Fitting an antibody to a polar face of a BspA-like protein

The site on this Brachyspira surface antigen BspA-like protein posed an awkward chemical problem. It was mostly loop, rich in asparagine, serine and threonine, with a few charges and little exposed hydrocarbon. A binder had to replace the water around those groups with good partners. All structures and outcomes described here were computed predictions, not measurements.

Target: MEGISALTTVLLPPIQQITAGFFKDCTSLVNVKIPSSIIKINDNSFENCTSLKNIEYLGTSPNALTASPFTSVSPTDLYLPNAASNPNDNRWDNFLGVSWTSIHYGNSITY

Starting antibody Fv: VH: QVQLVESGAEVKKPGSSVKVSCKASGGNILRYIISWVRQAPGRGLEWMGRFNAGNGKTNYAQNFPGRVTITADKSTSTVYMELRSLTSDDTAVYYCAREGHGIAFGVWGQGTMVTVSS VL: AIRMTQSPSTLSASVGDRVTITCRASQTIEDDLAWYQQKPGKAPKLLIYDATNLQSGVPSRFSGSGSGTEFTLTISSLQPDDFATYYCQQFKFSGQYTFGQGTRLEIK

The two are predicted to dock like this:
């Protein structure tokens, strides 16, 4: 997947770990969908994904995936189709090691 | 490994304000959610407030009603905590801390001693 | 606000001892609890997050247990480097975090 310039949206495969550099230099990648089955994503998986903006997570718990895969990029929008807003719950605020600009509870990415 | 670096020690008079800075070594602190925690000499840890640089939201502890402001300067990649209307009870070490997974504080600044004396 | 009460306030122990420190929350915090170690003149160091998860680089003699309202930090075989003050901290919803008052672990 490294360096594929035409790829704009990806659904991550339900494997145990996404390896380092898997999406490195995917400069057109805007949207990433993360299935609930993934438990590990390597820190450098999305290196130089300069267009990355929207992350969708299909899980229901921010503790089910402890990865911080966005070390060189700053996505802004988190979509949680299977989670509801709770004003007393700040566990999603730091999900995947990102301080999210917007969290879209109950919504999927719209294409 | 990213470290948090705070501004130097300060001596203040009662009634004044103090503004402590926090920066990340080798990175941009504005990628993180930052809390401020203080510790009076010989006392325990006291959470003061939280700043989310991604959305600009703050949360403040109720023990500091109207006295704490946490801000950021994007041009210098710096987070600030200002505590107003100082009394001798505000003499403490002030820490900035980065929230990690589980909202636990995994990375701390070295601490800034603020002494309030007449 | 959720009050956190640690016991004991001070504990004297010898190298090699098994040590336990408890933390009680005034209402359920599920697993939203962290443990910190602090040595004089130093910033706190994270030991345990989410009640039971050992932070990277922390020795395996440290462990955390509990959920709901009662939590325990255990040091299975006390080492000289472990003499410090220990704090629990809850992080239940809305970022209204509170710390326990601390447990000072002293050499006997």
């Amino acid at each position: 997947m490294e360096g594929i310039s035409a790829l704009t949206t990806v659904l991550l495969p339900p494997i145990q770990q996404i390896t380092a550099g898997f999406f490195k230099d995917c400069t057109s990648l805007v949207n990433v969908k993360i299935p609930s089955s993934i438990i590990k994503i390597n820190d450098n998986s999305f290196e130089n994904c300069t267009s990355l903006k929207n992350i969708e997570y299909l899980g229901t718990s921010p503790n089910a995936l402890t990865a911080s895969p966005f070390t060189s990029v700053s996505p802004t929008d988190l979509y949680l189709p299977n989670a509801a807003s709770n004003p007393n719950d700040n566990r999603w605020d730091n999900f995947l090691g990102v301080s999210w600009t917007s969290i879209h509870y109950g919504n999927s990415i719209t294409y | 490994q990213v470290q948090l670096v705070e501004s130097g020690a300060e001596v203040k008079k009662p009634g004044s304000s103090v503004k402590v800075s926090c920066k990340a070594s080798g990175g941009n602190i504005l990628r993180y959610i930052i809390s401020w925690v203080r510790q009076a000499p010989g006392r325990g840890l006291e959470w003061m407030g939280r700043f989310n640089a991604g959305n600009g939201k703050t949360n403040y502890a109720q023990n500091f009603p109207g006295r704490v402001t946490i801000t950021a300067d994007k041009s210098t990649s710096t987070v600030y905590m200002e505590l107003r209307s100082l009394t001798s009870d505000d003499t403490a070490v002030y820490y900035c801390a980065r929230e990690g997974h589980g909202i636990a504080f995994g990375v701390w600044g070295q601490g800034t001693m603020v002494t309030v004396s007449s | 606000a959720i009050r956190m009460t640690q016991s004991p306030s001070t504990l004297s122990a010898s190298v090699g001892d098994r040590v336990t420190i408890t933390c009680r929350a005034s209402q359920t915090i599920e697993d939203d609890l962290a443990w910190y170690q602090q040595k004089p003149g130093k910033a706190p160091k994270l030991l345990i997050y989410d009640a039971t998860n050992l932070q990277s680089g922390v020795p395996s003699r440290f462990s955390g247990s509990g959920s709901g309202t009662e939590f325990t930090l255990t040091i299975s075989s006390l080492q000289p480097d472990d003499f410090a003050t220990y704090y629990c901290q809850q992080f239940k919803f809305s970022g209204q975090y509170t710390f326990g008052q601390g447990t000072r672990l002293e050499i006997k």

Numbering runs sequentially along each chain, and binder residues are marked VH or VL. At the start, VH lay along the target's Phe70–Val73 and Asp93–Thr101 stretches, while VL Asp32 and Asp50 formed salt bridges with target Arg91.

1. VL D32W replaced the CDR-L1 aspartate paired with target Arg91, and VL K92Y a CDR-L3 lysine that grazed target Asn88. The modelled interface improved, making this the running best. VL Trp32 packed against target Pro62 and Arg91, while VL Tyr92 found no steady partner. An indole suits both a proline ring and a flat guanidinium, so tryptophan was the likelier contributor, though it was not tested alone.

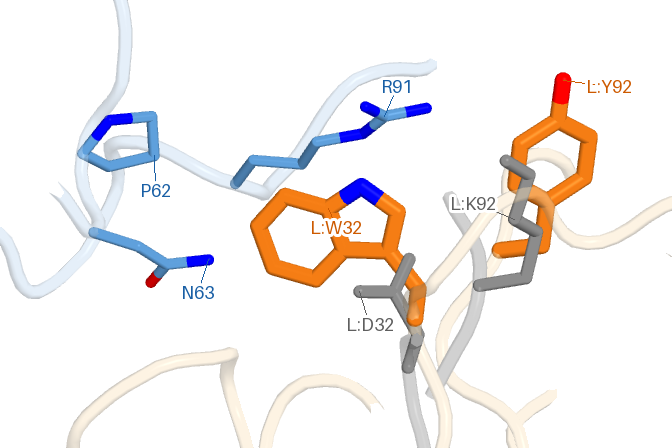
VL D32W and K92Y near target Pro62, Asn63 and Arg91, with old side chains gray, new ones orange and target residues blue. Dashes in these pictures mark polar contacts in a single prediction; the text goes by what most predictions agree on, which may be fewer bonds.

2. VH Y32D in CDR-H1 and R98G in CDR-H3 changed residues that only brushed target Ser99 and Gly97, respectively. The pair was predicted to be very harmful, and no reliable pose emerged. Such faint contacts hardly explained it; the original side chains may have supported the loops.

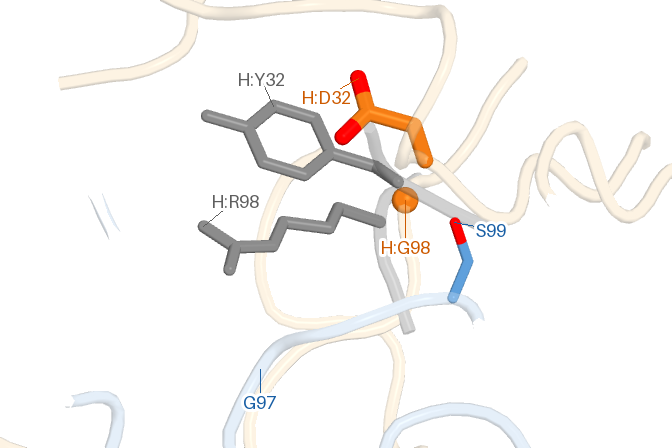
VH Y32D and R98G beside target Gly97 and Ser99.

3. VL W32D and Y92K restored the starting residues, giving up the tryptophan's packing, while VL F93Y altered a CDR-L3 ring lying against target Asn88, Asp89 and Arg91. Binding was predicted to weaken, with the pose uncertain. Undoing the earlier gain could have been reason enough.

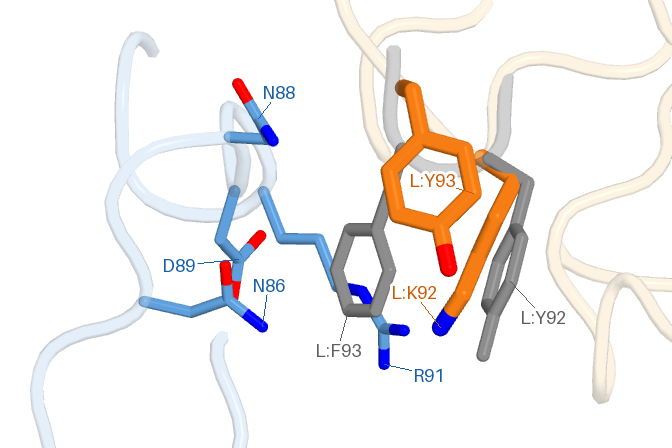
VL F93Y and Y92K, laid onto the earlier pose, near target Asn86, Asn88, Asp89 and Arg91.

4. VH G100D put a carboxylate on a CDR-H3 glycine close to target Asn94, and VL W32D removed the ring from target Pro62 and Arg91. The modelled interface deteriorated sharply and could not be placed with confidence. Lost packing and a new charge in a potentially tight turn may both have counted.

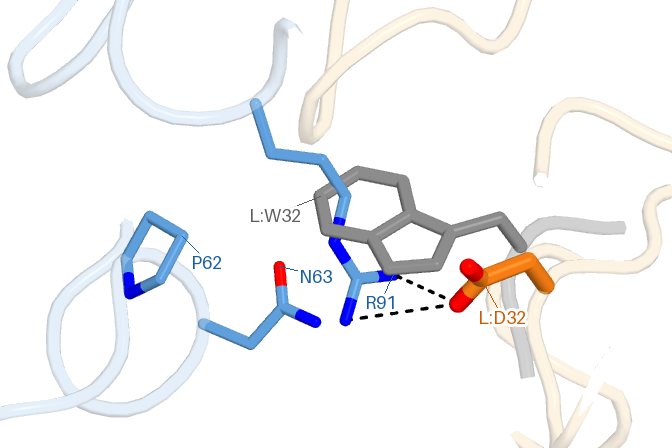
VL W32D with target Pro62, Asn63 and Arg91.

5. VH I33F enlarged a CDR-H1 residue nestled against target Asp93, Asn94 and Ser99. With it came VH G100E, by target Asn94, and VL F93Y, at the Asn88–Arg91 loop. Predicted binding weakened greatly, leaving no dependable pose. Crowding around target Asn94 was a plausible cause.

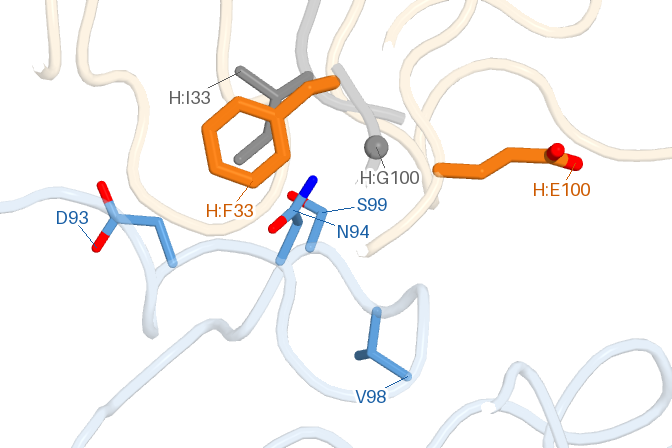
VH I33F and G100E near target Asp93, Asn94, Val98 and Ser99.

6. VH R50G removed the CDR-H2 arginine that lay against target Asn90 and paired with Asp93; VL Y49T shortened a framework residue skimming target Thr66. This was predicted to be strongly harmful, and the pose was unresolved. The missing salt bridge seemed the likeliest reason.

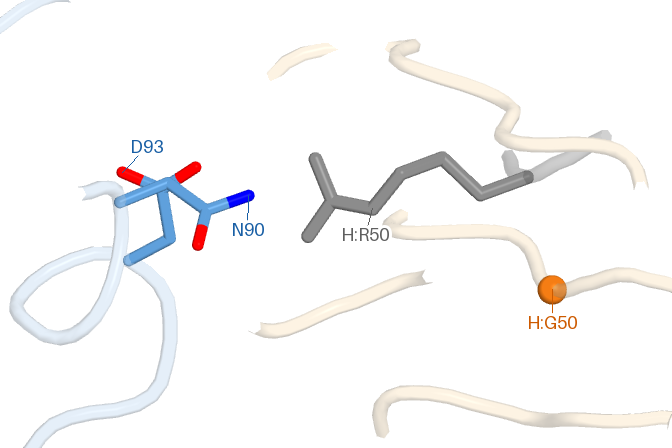
VH R50G with target Asn90 and Asp93.

7. VH R31F replaced the CDR-H1 arginine that hydrogen-bonded to the backbone of target Phe70, Thr71 and Val73. VL E30D shortened a salt-bridge partner of target Arg91, and VL F93E exchanged the ring against Asn88, Asp89 and Arg91 for an acid. The modelled interface deteriorated, with no trustworthy pose. Phenylalanine cannot donate hydrogen bonds to carbonyls, which probably contributed.

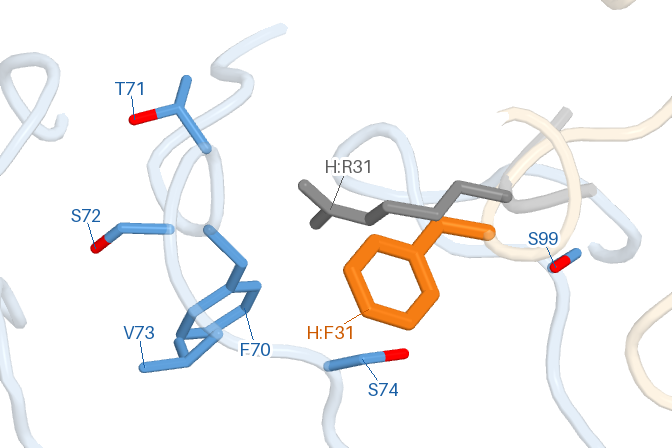
VH R31F near target Phe70 through Ser74, and Ser99.

8. VH I33Y put a phenol where isoleucine met target Asp93, Asn94 and Ser99, and VL F93Y added a hydroxyl to the ring against the Asn88–Arg91 loop. Binding was predicted to weaken severely, and no convincing pose was found. As in step 5, an aromatic at VH 33 may have fitted poorly, but both steps also carried VL F93Y.

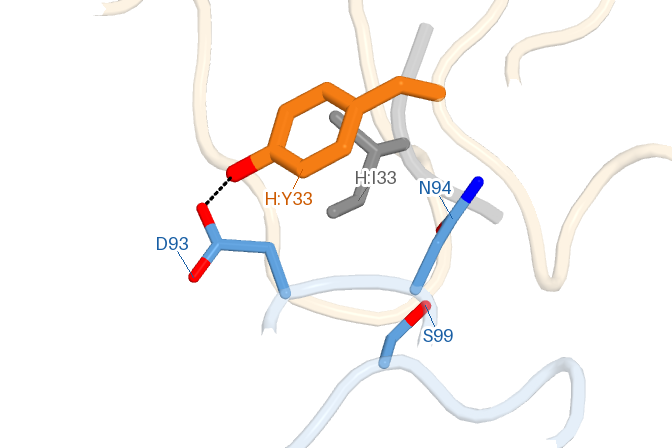
VH I33Y with target Asp93, Asn94 and Ser99.

9. VH I29L changed a CDR-H1 residue with no stable target contact. VL D50T changed a CDR-L2 aspartate that by now merely grazed target Asn63. The swaps were predicted to be helpful and entered the running best. VL Thr50 packed on Asn63 and VH Leu29 stayed clear of the target, although VH Ile33 lost its contact with Ser99 and VL Phe93 with Asn88. A neutral side chain was perhaps easier to bury than an acid no longer paired with Arg91.

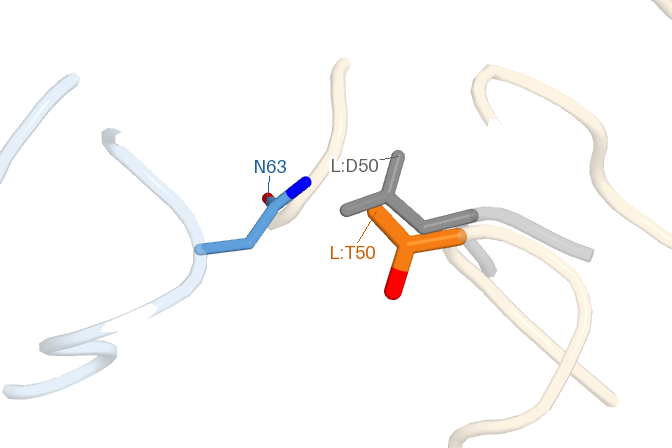
VL D50T beside target Asn63.

10. VH I33L reshaped the residue against target Asp93 and Asn94, VH N55I replaced a CDR-H2 residue skirting Trp100 and Thr101, and VL F93M replaced the ring on Asn86, Asp89 and Arg91. The modelled interface deteriorated badly. VH Leu33 kept only Asn94, VH Ile55 met Asp93, and VL Met93 gained backbone hydrogen bonds to Asn90. Despite new bonds elsewhere, VH Arg31, Gly54 and His101 lost theirs to target Ser99, Thr101 and Thr66, suggesting an unfavorable shift of VH.

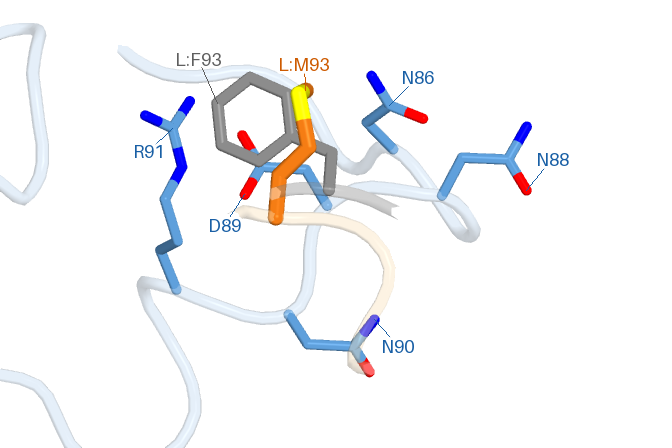
VL F93M, with the old binder laid onto the new pose, near target Asn86 and Asn88 through Arg91.

11. VH N59D charged a CDR-H2 residue at the edge of target Asn90, and VL F93Y modified the ring on Asn86, Asp89 and Arg91. The combination was predicted to be harmful. VH Asp59 remained marginal, VL Tyr93 only brushed Asn88, and VH Ile103 left Asn90. This lost packing apparently outweighed new contacts from VH His101 and VL Ser94.

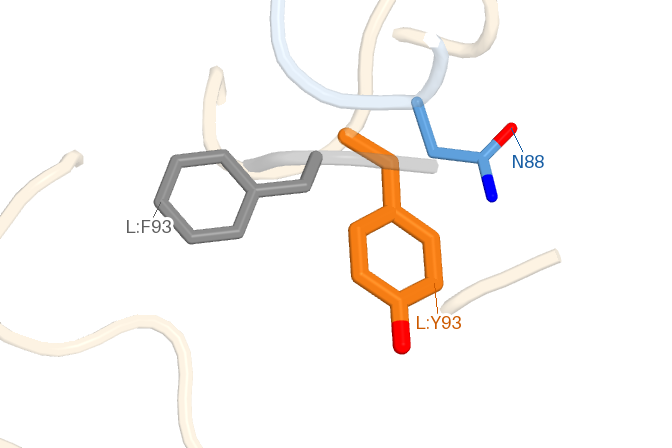
VL F93Y near target Asn88, with the old binder laid onto the new pose.

12. VH R50Y replaced the arginine bonded to target Asn90 and Asp93, VH N52Y enlarged a residue lightly touching Asp93, Ser99 and Trp100, and VL W32F trimmed the ring on Pro62 and Arg91. Predicted binding weakened drastically, without a credible pose. As in step 6, target Asp93 was deprived of its arginine, a likely part of the cost.

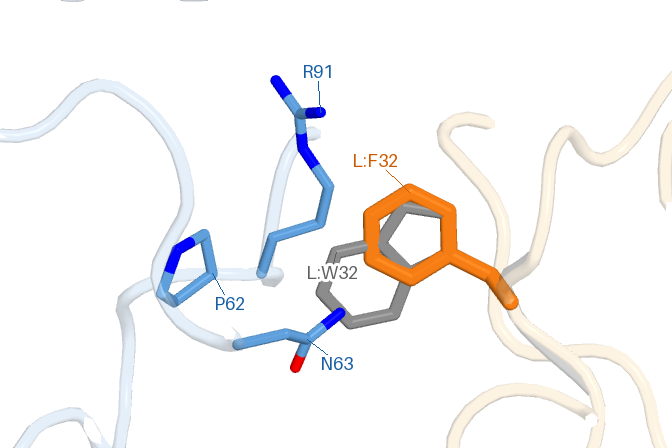
VL W32F, laid onto the earlier pose, with target Pro62, Asn63 and Arg91.

13. VH G54Y changed a CDR-H2 glycine whose backbone hydrogen-bonded to target Thr101, and VH G100P the glycine by Asn94. These swaps were predicted to be highly harmful, and the binding mode was uncertain. Both restricted the backbone, possibly ruling out the loop shapes needed.

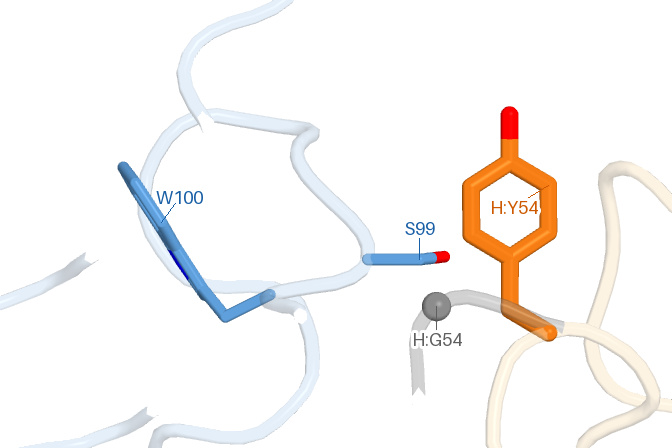
VH G54Y near target Ser99 and Trp100.

14. VH N55G removed a side chain bordering target Trp100 and Thr101, while VH G100D added one near Asn94. The modelled interface deteriorated markedly. VH Gly55 still brushed Thr101, but VH Asp100 had no lasting partner. Despite gains elsewhere, VH His101 lost its packing on Thr66 and VH Ile103 on Asn90, suggesting that CDR-H3 had been disturbed.

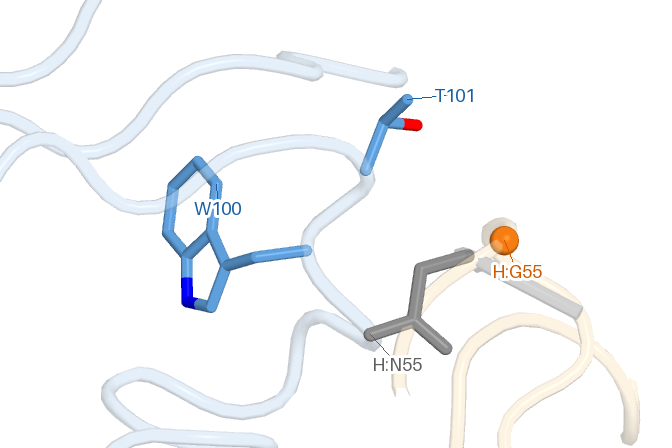
VH N55G beside target Trp100 and Thr101.

15. VH Y32F removed a hydroxyl from a ring grazing target Ser99, VH I103L reshaped the CDR-H3 residue on Asn90 and Arg91, and VL F93V shrank the one on Asn86, Asp89 and Arg91. Binding was predicted to strengthen, and all were carried into the running best. VH Phe32 and Leu103 touched the target only lightly, VL Val93 made no steady contact, and VH Arg31 lost a bond to Ser74. However, VH Ile33 regained Ser99, VH His101 reached Ala67 and VL Asp31 met Asn63. The benefit may have been indirect, from better seating of neighboring loops.

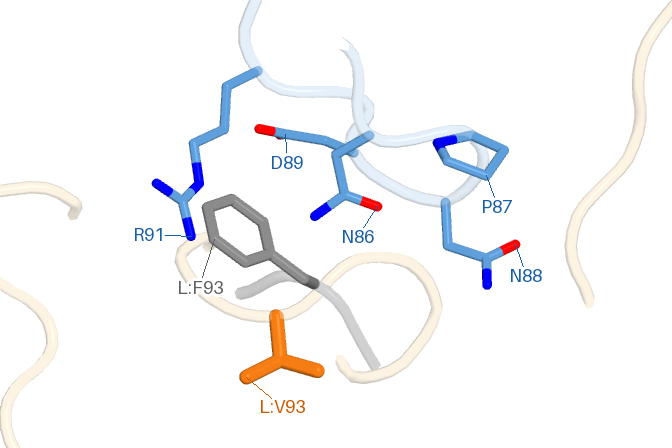
VL F93V near target Asn86 through Asp89, and Arg91.

16. VH G54S and G100A added small side chains to glycines whose backbones bonded to target Thr101 and Asn94, respectively. VH N55T changed the residue skirting Trp100 and Thr101. The swaps were predicted to weaken binding. VH Ser54 traded Thr101 for Ser99, Thr55 stayed peripheral and Ala100 kept its bond. VH Glu99 and Leu103 gained contacts, while Ile33 lost target Asn94. These mixed changes did not clearly explain the result.

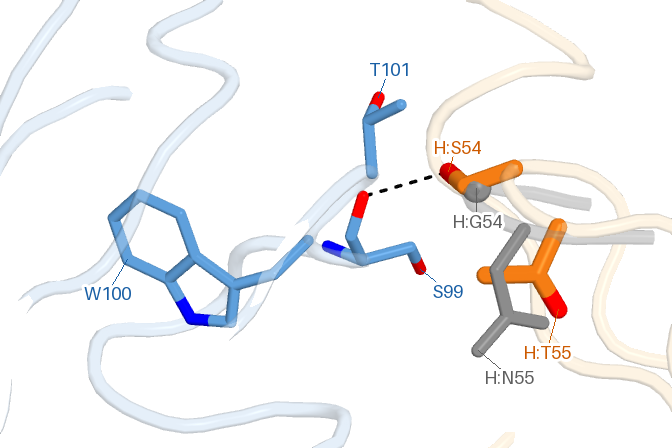
VH G54S and N55T with target Ser99, Trp100 and Thr101.

The overall best came from step 15, combining VH I29L, Y32F and I103L with VL D32W, D50T, K92Y and F93V. It was predicted to bind far better than the start, though its interface was modelled with only moderate confidence.

Final sequence: VH: QVQLVESGAEVKKPGSSVKVSCKASGGNLLRFIISWVRQAPGRGLEWMGRFNAGNGKTNYAQNFPGRVTITADKSTSTVYMELRSLTSDDTAVYYCAREGHGLAFGVWGQGTMVTVSS VL: AIRMTQSPSTLSASVGDRVTITCRASQTIEDWLAWYQQKPGKAPKLLIYTATNLQSGVPSRFSGSGSGTEFTLTISSLQPDDFATYYCQQFYVSGQYTFGQGTRLEIK

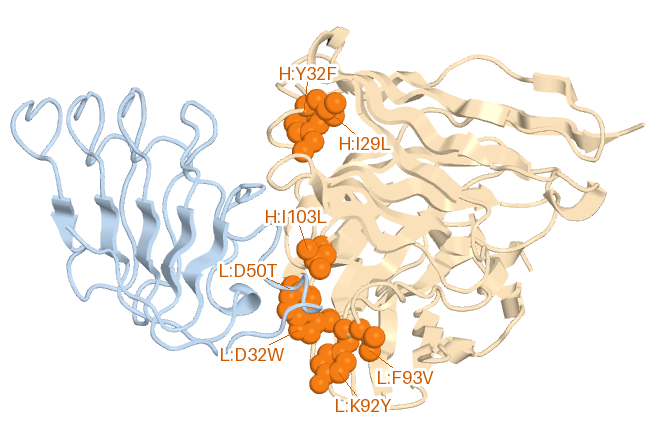
The final complex, with the target pale blue, the binder pale orange and side chains that differ from the start as orange spheres.

Since swaps always came in groups, the preferences at individual positions remained inferences. In VH, the predictions favored a polar core: Arg31 donating to the target backbone at Phe70 and Val73, Arg50 pairing with Asp93, and His101 engaging Thr66–Ser68. They also favored isoleucine at VH 33, against Asp93, Asn94 and Ser99, and glycine at VH 54 and 100, whose backbones bonded to Thr101 and Asn94.

In VL, they favored tryptophan at 32 across target Pro62, Asn63 and Arg91, a small neutral residue at 50 against Asn63, and hydroxyls at Ser94 and Tyr97 for Asn90. VL 93 did not need a ring. The predictions argued against removing those VH arginines, replacing VH Ile33 or either glycine, putting tyrosine at VL 93, and combining VH Y32D with R98G.